Side-chain replacements in a minibinder for maltose O-acetyltransferase

The target is bacterial maltose O-acetyltransferase.

Target sequence: MNNRYQINYFSFSNKVYRVLWALFYFIFFKYTPPQLFTYRSLVLKLWGSKIGANVRVYPSAKIWSPKNLSIGNGASIGPRALIYNQGHITIGELSIISQDVTICASTHDYTKKSHPLITKDVTIGSKVWLCAESFVGPGVSIDDGVVLGARAVAKKNLTQWMVYDGNPCIEIKERNIENE

Starting binder sequence: FHMSEEELLEAMREVLDAVPGEVAEGARGSGLSPEEIAEQAERYKPFLRVQHSLMLAIVRAANQ

Predicted starting complex, target first:
Amino acid sequence: MNNRYQINYFSFSNKVYRVLWALFYFIFFKYTPPQLFTYRSLVLKLWGSKIGANVRVYPSAKIWSPKNLSIGNGASIGPRALIYNQGHITIGELSIISQDVTICASTHDYTKKSHPLITKDVTIGSKVWLCAESFVGPGVSIDDGVVLGARAVAKKNLTQWMVYDGNPCIEIKERNIENE
Amino acid sequence: FHMSEEELLEAMREVLDAVPGEVAEGARGSGLSPEEIAEQAERYKPFLRVQHSLMLAIVRAANQ
Repeated sequence: MNNRYQINYFSFSNKVYRVLWALFYFIFFKYTPPQLFTYRSLVLKLWGSKIGANVRVYPSAKIWSPKNLSIGNGASIGPRALIYNQGHITIGELSIISQDVTICASTHDYTKKSHPLITKDVTIGSKVWLCAESFVGPGVSIDDGVVLGARAVAKKNLTQWMVYDGNPCIEIKERNIENE
Repeated sequence: FHMSEEELLEAMREVLDAVPGEVAEGARGSGLSPEEIAEQAERYKPFLRVQHSLMLAIVRAANQ
């Protein structure tokens, strides 16, 4: 088990990893034709991401650390989404991370003068829809089938197959999917 | 890196094999003509071959 929290044991090594990934990202990921999803999945896998089949990560999505990212089959990460994953972020199958969504797996301890980094993993279940510009905070688990409304903020765990909205988000109603 | 060179080469082949389908899927509802879609698909293959070559060179250098 690698470190669940970021401690400065390998500060220089971690800084080198981030610089090299940032360069690789600009050269091989960001400025690529949007249609080439399999290519971008290869780039992420090369850098340590666990990526399932038919995953769609848009080129303008920002991935802080590919090694801390798992994406299940058929999921997507939309344009300009920020995957701020100093802690691990897991995204389940068929989940949709819409444009401009932020998922944040870290915070700082404001009770200490040094404000040390605290990583808290985020788990997004299967068939989740994080609508445009929503935010998911550190340590949050979003269960299967949740819809988080546009610009909504999740700072606590969300119960499966429910629709949440607002800041802080509240449970609005059950998610009902029509049979087609 | 998190792939062997053999795994990387096979994944690069899978990327190239996916191009026609991904271009066609991206064109759904776009207004692009079939000829424009075919043009994009042809253009992407040389692009990907350059990118793959650079990636492979970097991976090989890093494994020294």

All structures and effects on binding described here are computed predictions, not measurements.

Assuming the binder acquires F1->I, the complex is predicted to be about as stable as with the starting sequence, which remains the template, the best design so far. In the binder's N-terminal loop, F1 rests against target F24, L46 and W47, whereas isoleucine reaches only L46. The contacts with the two aromatic residues appear dispensable.

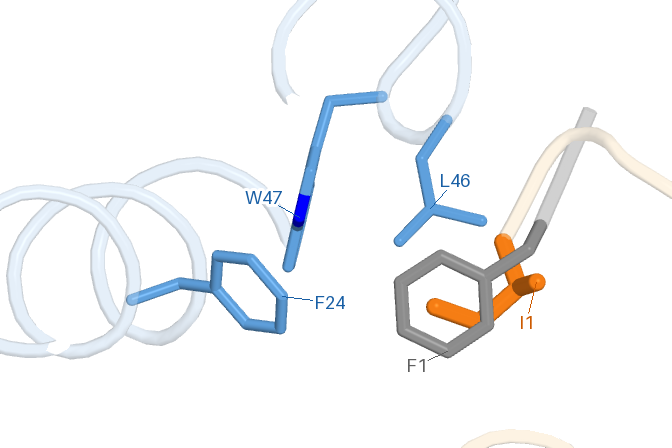
F1->I beside target F24, L46 and W47, with the old side chain in gray, the new one in orange and target residues in blue. These views use one predicted model apiece and draw its polar contacts as dashes; some don't hold up in repeat predictions, and the text doesn't count them.

Our model estimates that M55->R greatly diminishes binding. From the binder's second helix, M55 contacts target F24, F28, Y39 and L42, while the arginine variant cannot be placed reliably on the target. The likely cause is the cost of burying a charge in this largely nonpolar patch.

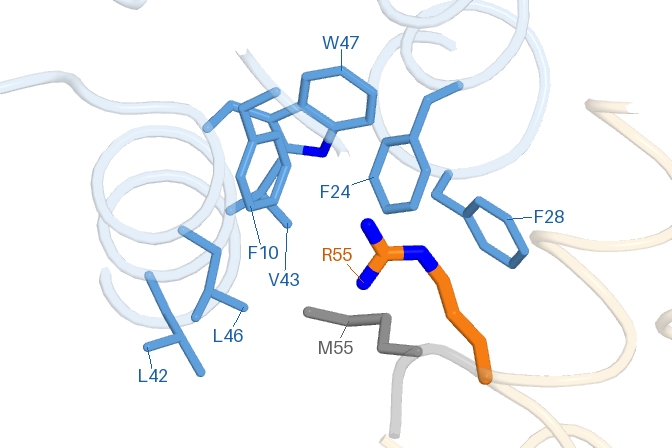
M55->R among target F10, F24, F28, L42, V43, L46 and W47.

The predicted grip of the Y44->W variant on the target loosens. Y44, in the binder's second helix, lies against target P33, Q35 and L36 and forms a hydrogen bond to Q35. Tryptophan keeps only the P33 contact, and binder H2 also stops touching target L46. The larger ring, which lacks a hydroxyl, seems to fit this target loop less well.

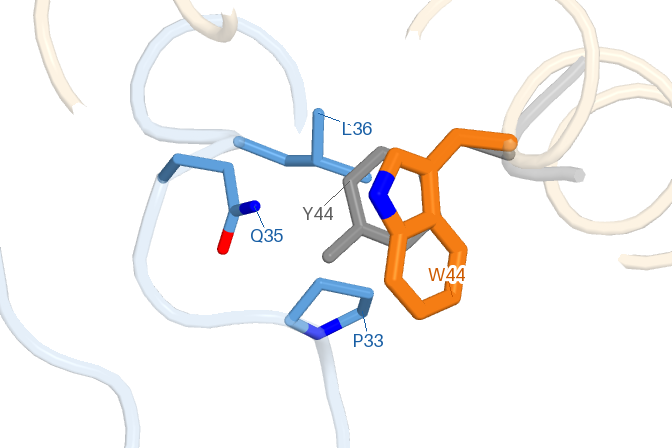
Y44->W beside target P33, Q35 and L36.

The L54->I variant's modelled grip is no tighter or looser than before. Both isomers touch target F28 from the binder's second helix, suggesting that the position of the branch matters little here.

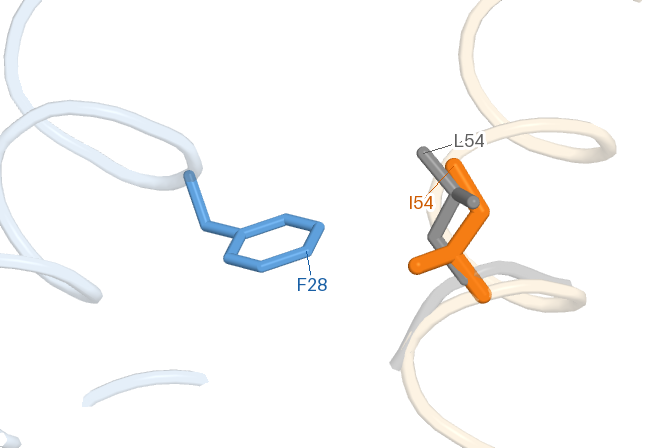
L54->I next to target F28.

The A18->T variant is expected to bind about as well as the template. Either residue meets target T38 from the binder's first helix. Binder V19 gains a contact with target L36, and binder E22 a hydrogen bond to the backbone of target F37, but these bring no evident benefit.

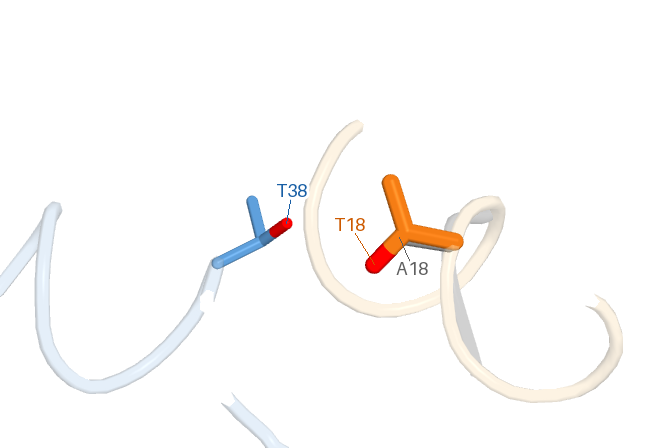
A18->T next to target T38.

If the binder acquires A11->L, the complex is predicted to be more stable, and this variant becomes the template. Like alanine, leucine at this first-helix position contacts target L42. Binder M12 now reaches L42 too, while binder M3 lets go of it. The larger side chain plausibly covers this nonpolar part of the target helix more fully.

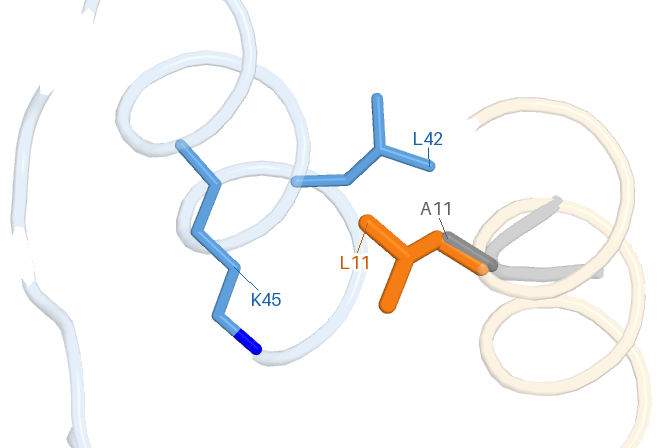
A11->L beside target L42 and K45.

Our model estimates that E25->D leaves binding essentially unchanged. E25, in the binder's first helix, only grazes target R56, whereas aspartate forms a salt bridge with it. Pairing charges means stripping some water from both, which may cancel the gain.

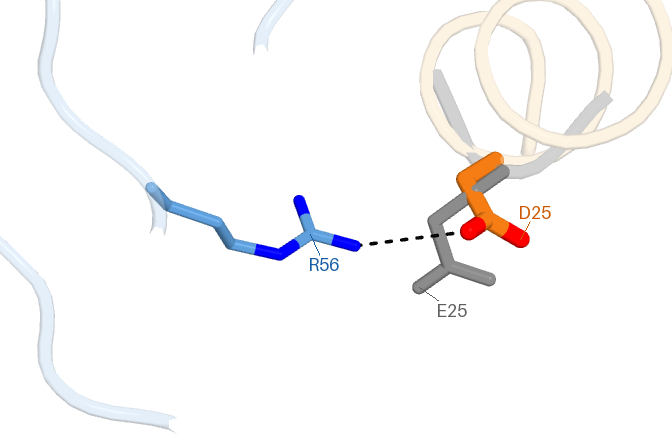
E25->D next to target R56.

With L48->M, the computed grip on the target loosens sharply. Both side chains contact target L36 and Y39 from the binder's second helix. Target L36 loses its contact with binder F47 and gains one with binder V19. This exchange hardly explains so large a drop, although flexible methionine may fill the site less well than branched leucine.

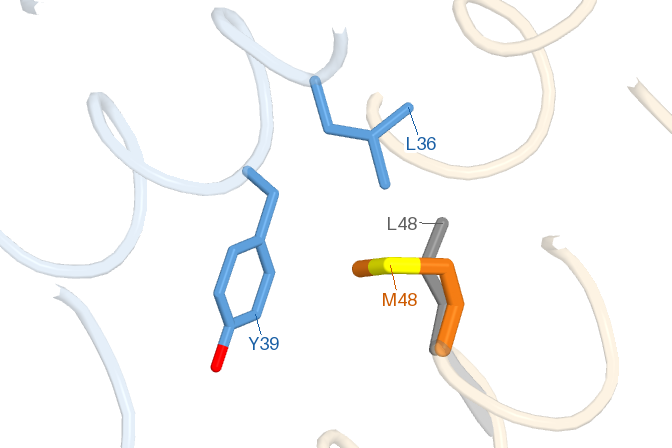
L48->M beside target L36 and Y39.

The L11->M variant's predicted grip is far looser than the template's. Methionine keeps target L42 and adds target K45, and binder M12 gains target Y39. In the binder's second helix, however, H52 loses target Y39 and V59 loses target L46. The longer side chain may shift how the two helices sit on the target, to the second one's cost.

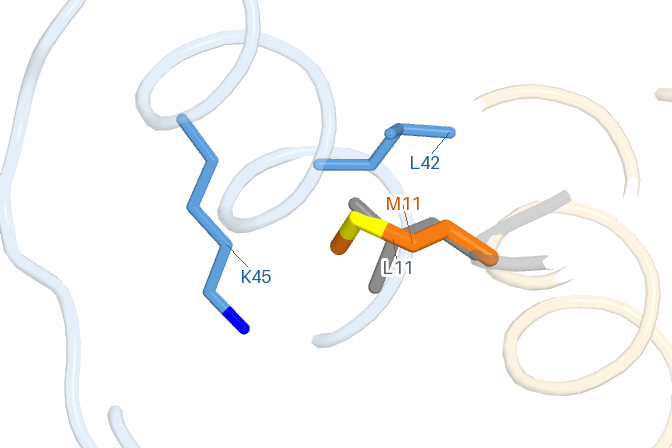
L11->M beside target L42 and K45.

The V15->T variant is expected to bind about as avidly as the template. Threonine has nearly the shape of valine and preserves this first-helix position's contacts with target T38, Y39 and L42. A hydroxyl thus seems tolerated here, without being an advantage.

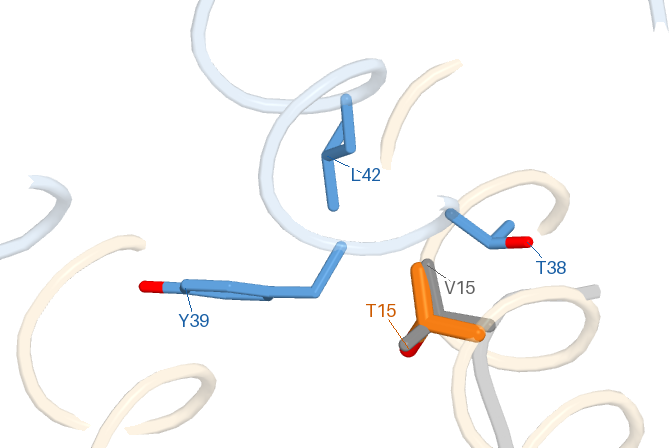
V15->T beside target T38, Y39 and L42.

Assuming the binder acquires V15->A, the modelled complex is more stable, and the replacement joins L11 in the template. Alanine retains target T38 and Y39 but gives up L42, while binder V19 comes into contact with target L36. Since valine and threonine perform alike, size probably matters more than polarity, with a small residue letting the helix settle more comfortably.

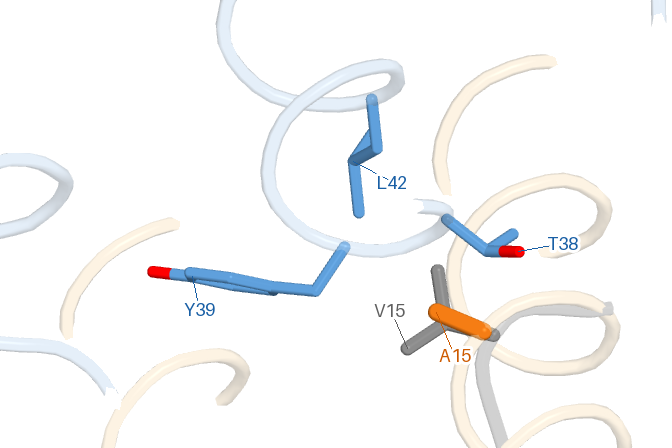
V15->A beside target T38, Y39 and L42.

Our model estimates that L54->R makes little difference to binding. Arginine still touches target F28, although binder M55 loses a contact with target L46. Tolerance of leucine, isoleucine and arginine suggests a rim position where, unlike at binder position 55, a charge can point into water.

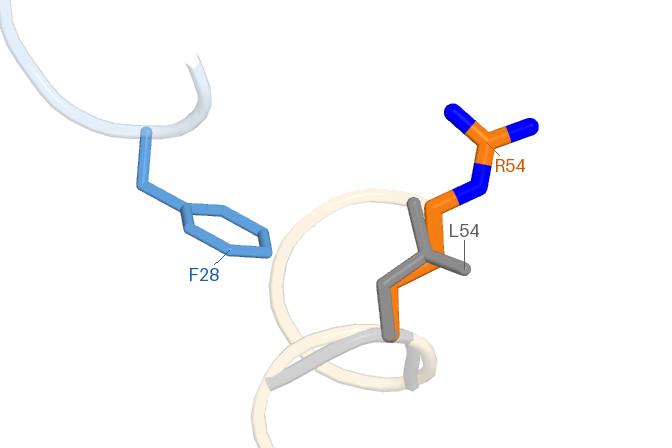
L54->R next to target F28.

The predicted grip of the E22->Y variant loosens drastically. E22, in the binder's first helix, lies against target L36 and F37 and forms hydrogen bonds to the backbone of F37 and T38 and to the T38 side chain. With tyrosine, no dependable binding arrangement emerges. A carboxylate suits the free backbone amides at the start of a target helix, and a bulky phenol probably cannot cap them in the same way.

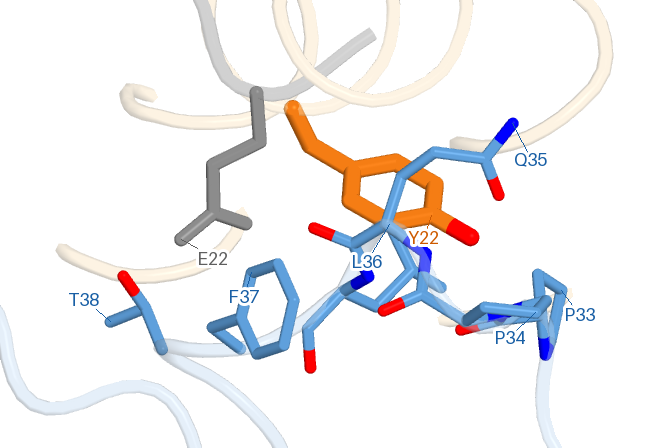
E22->Y, with the variant superposed on the earlier design's pose, beside target P33, P34, Q35, L36, F37 and T38.

The F1->S variant's computed grip is tighter than before, so S1 is carried into the template. F1 at this stage touches target L46 and W47, whereas serine makes no lasting contact, and binder M55 also loses target L46. These losses do not explain the gain. As isoleucine is neutral here in the starting design, the chain end may simply favor a small polar residue over a hydrophobic one.

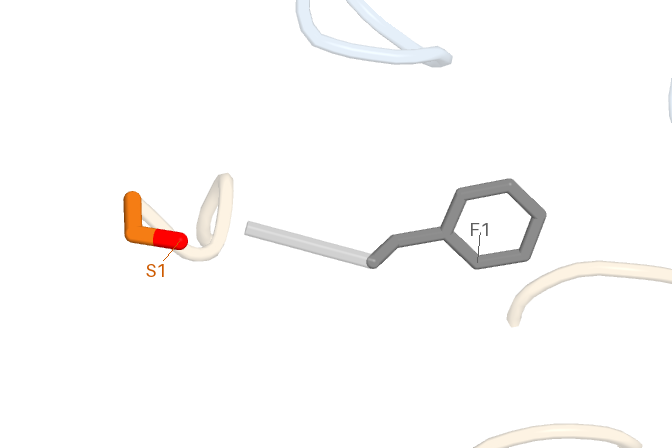
F1->S, with the old binder superposed on the new pose and no target residue near enough to draw.

The R13->Q variant is expected to bind about as well as the template, which is retained. Neither side chain at this first-helix position makes a persistent contact with the target, consistent with the charge mattering little.

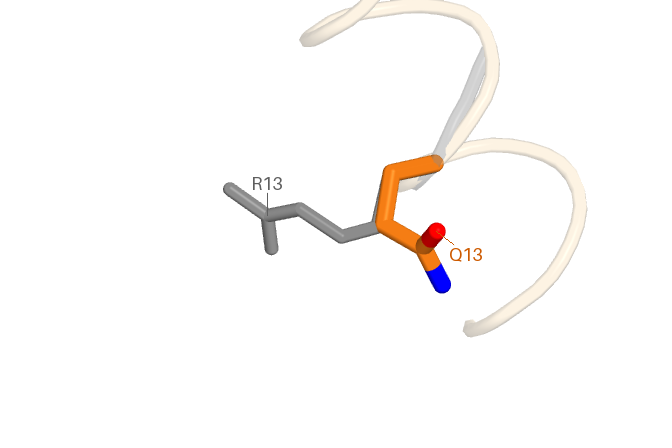
R13->Q, with no target residue near enough to draw.

The best design overall carries F1->S + A11->L + V15->A. It is predicted to bind far better than the starting sequence, and its interface is modelled with confidence.

Final binder sequence: SHMSEEELLELMREALDAVPGEVAEGARGSGLSPEEIAEQAERYKPFLRVQHSLMLAIVRAANQ

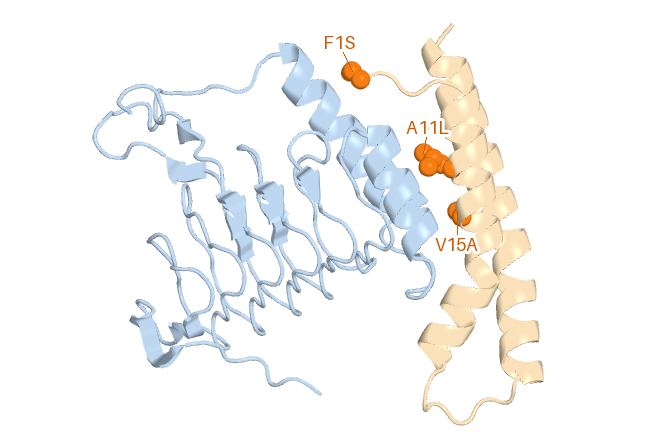
The whole final complex, with the target in pale blue, the binder in pale orange and the replaced side chains S1, L11 and A15 as orange spheres.

The predictions favor a binder that covers the target's largely nonpolar surface at F24, F28, L36, Y39, L42 and L46 with two helices. On the binder's second helix, they favor hydrophobic M55, leucine at position 48 and tyrosine at position 44. Y44 lies along the target loop at P33, Q35 and L36, though without its hydrogen bond in the final complex. Binder F47, Q51, H52, I58 and V59 complete this face, with Q51 hydrogen-bonded to target Y39, but their preferences are untested. On the binder's first helix, the favored residues are leucine at position 11 against target L42 and K45, a small side chain at position 15 against target T38 and Y39, and glutamate at position 22 to bond with the backbone of target F37 and T38. Serine is preferred at binder position 1, while positions 13, 18, 25 and 54 accept the replacements tried.

The predictions argue against burying a charge at binder position 55, exchanging the carboxylate at 22 for an aromatic ring, enlarging the ring at 44, or treating methionine as equivalent to leucine at 11 or 48. They appear to reward fit at these few positions more than added contacts elsewhere.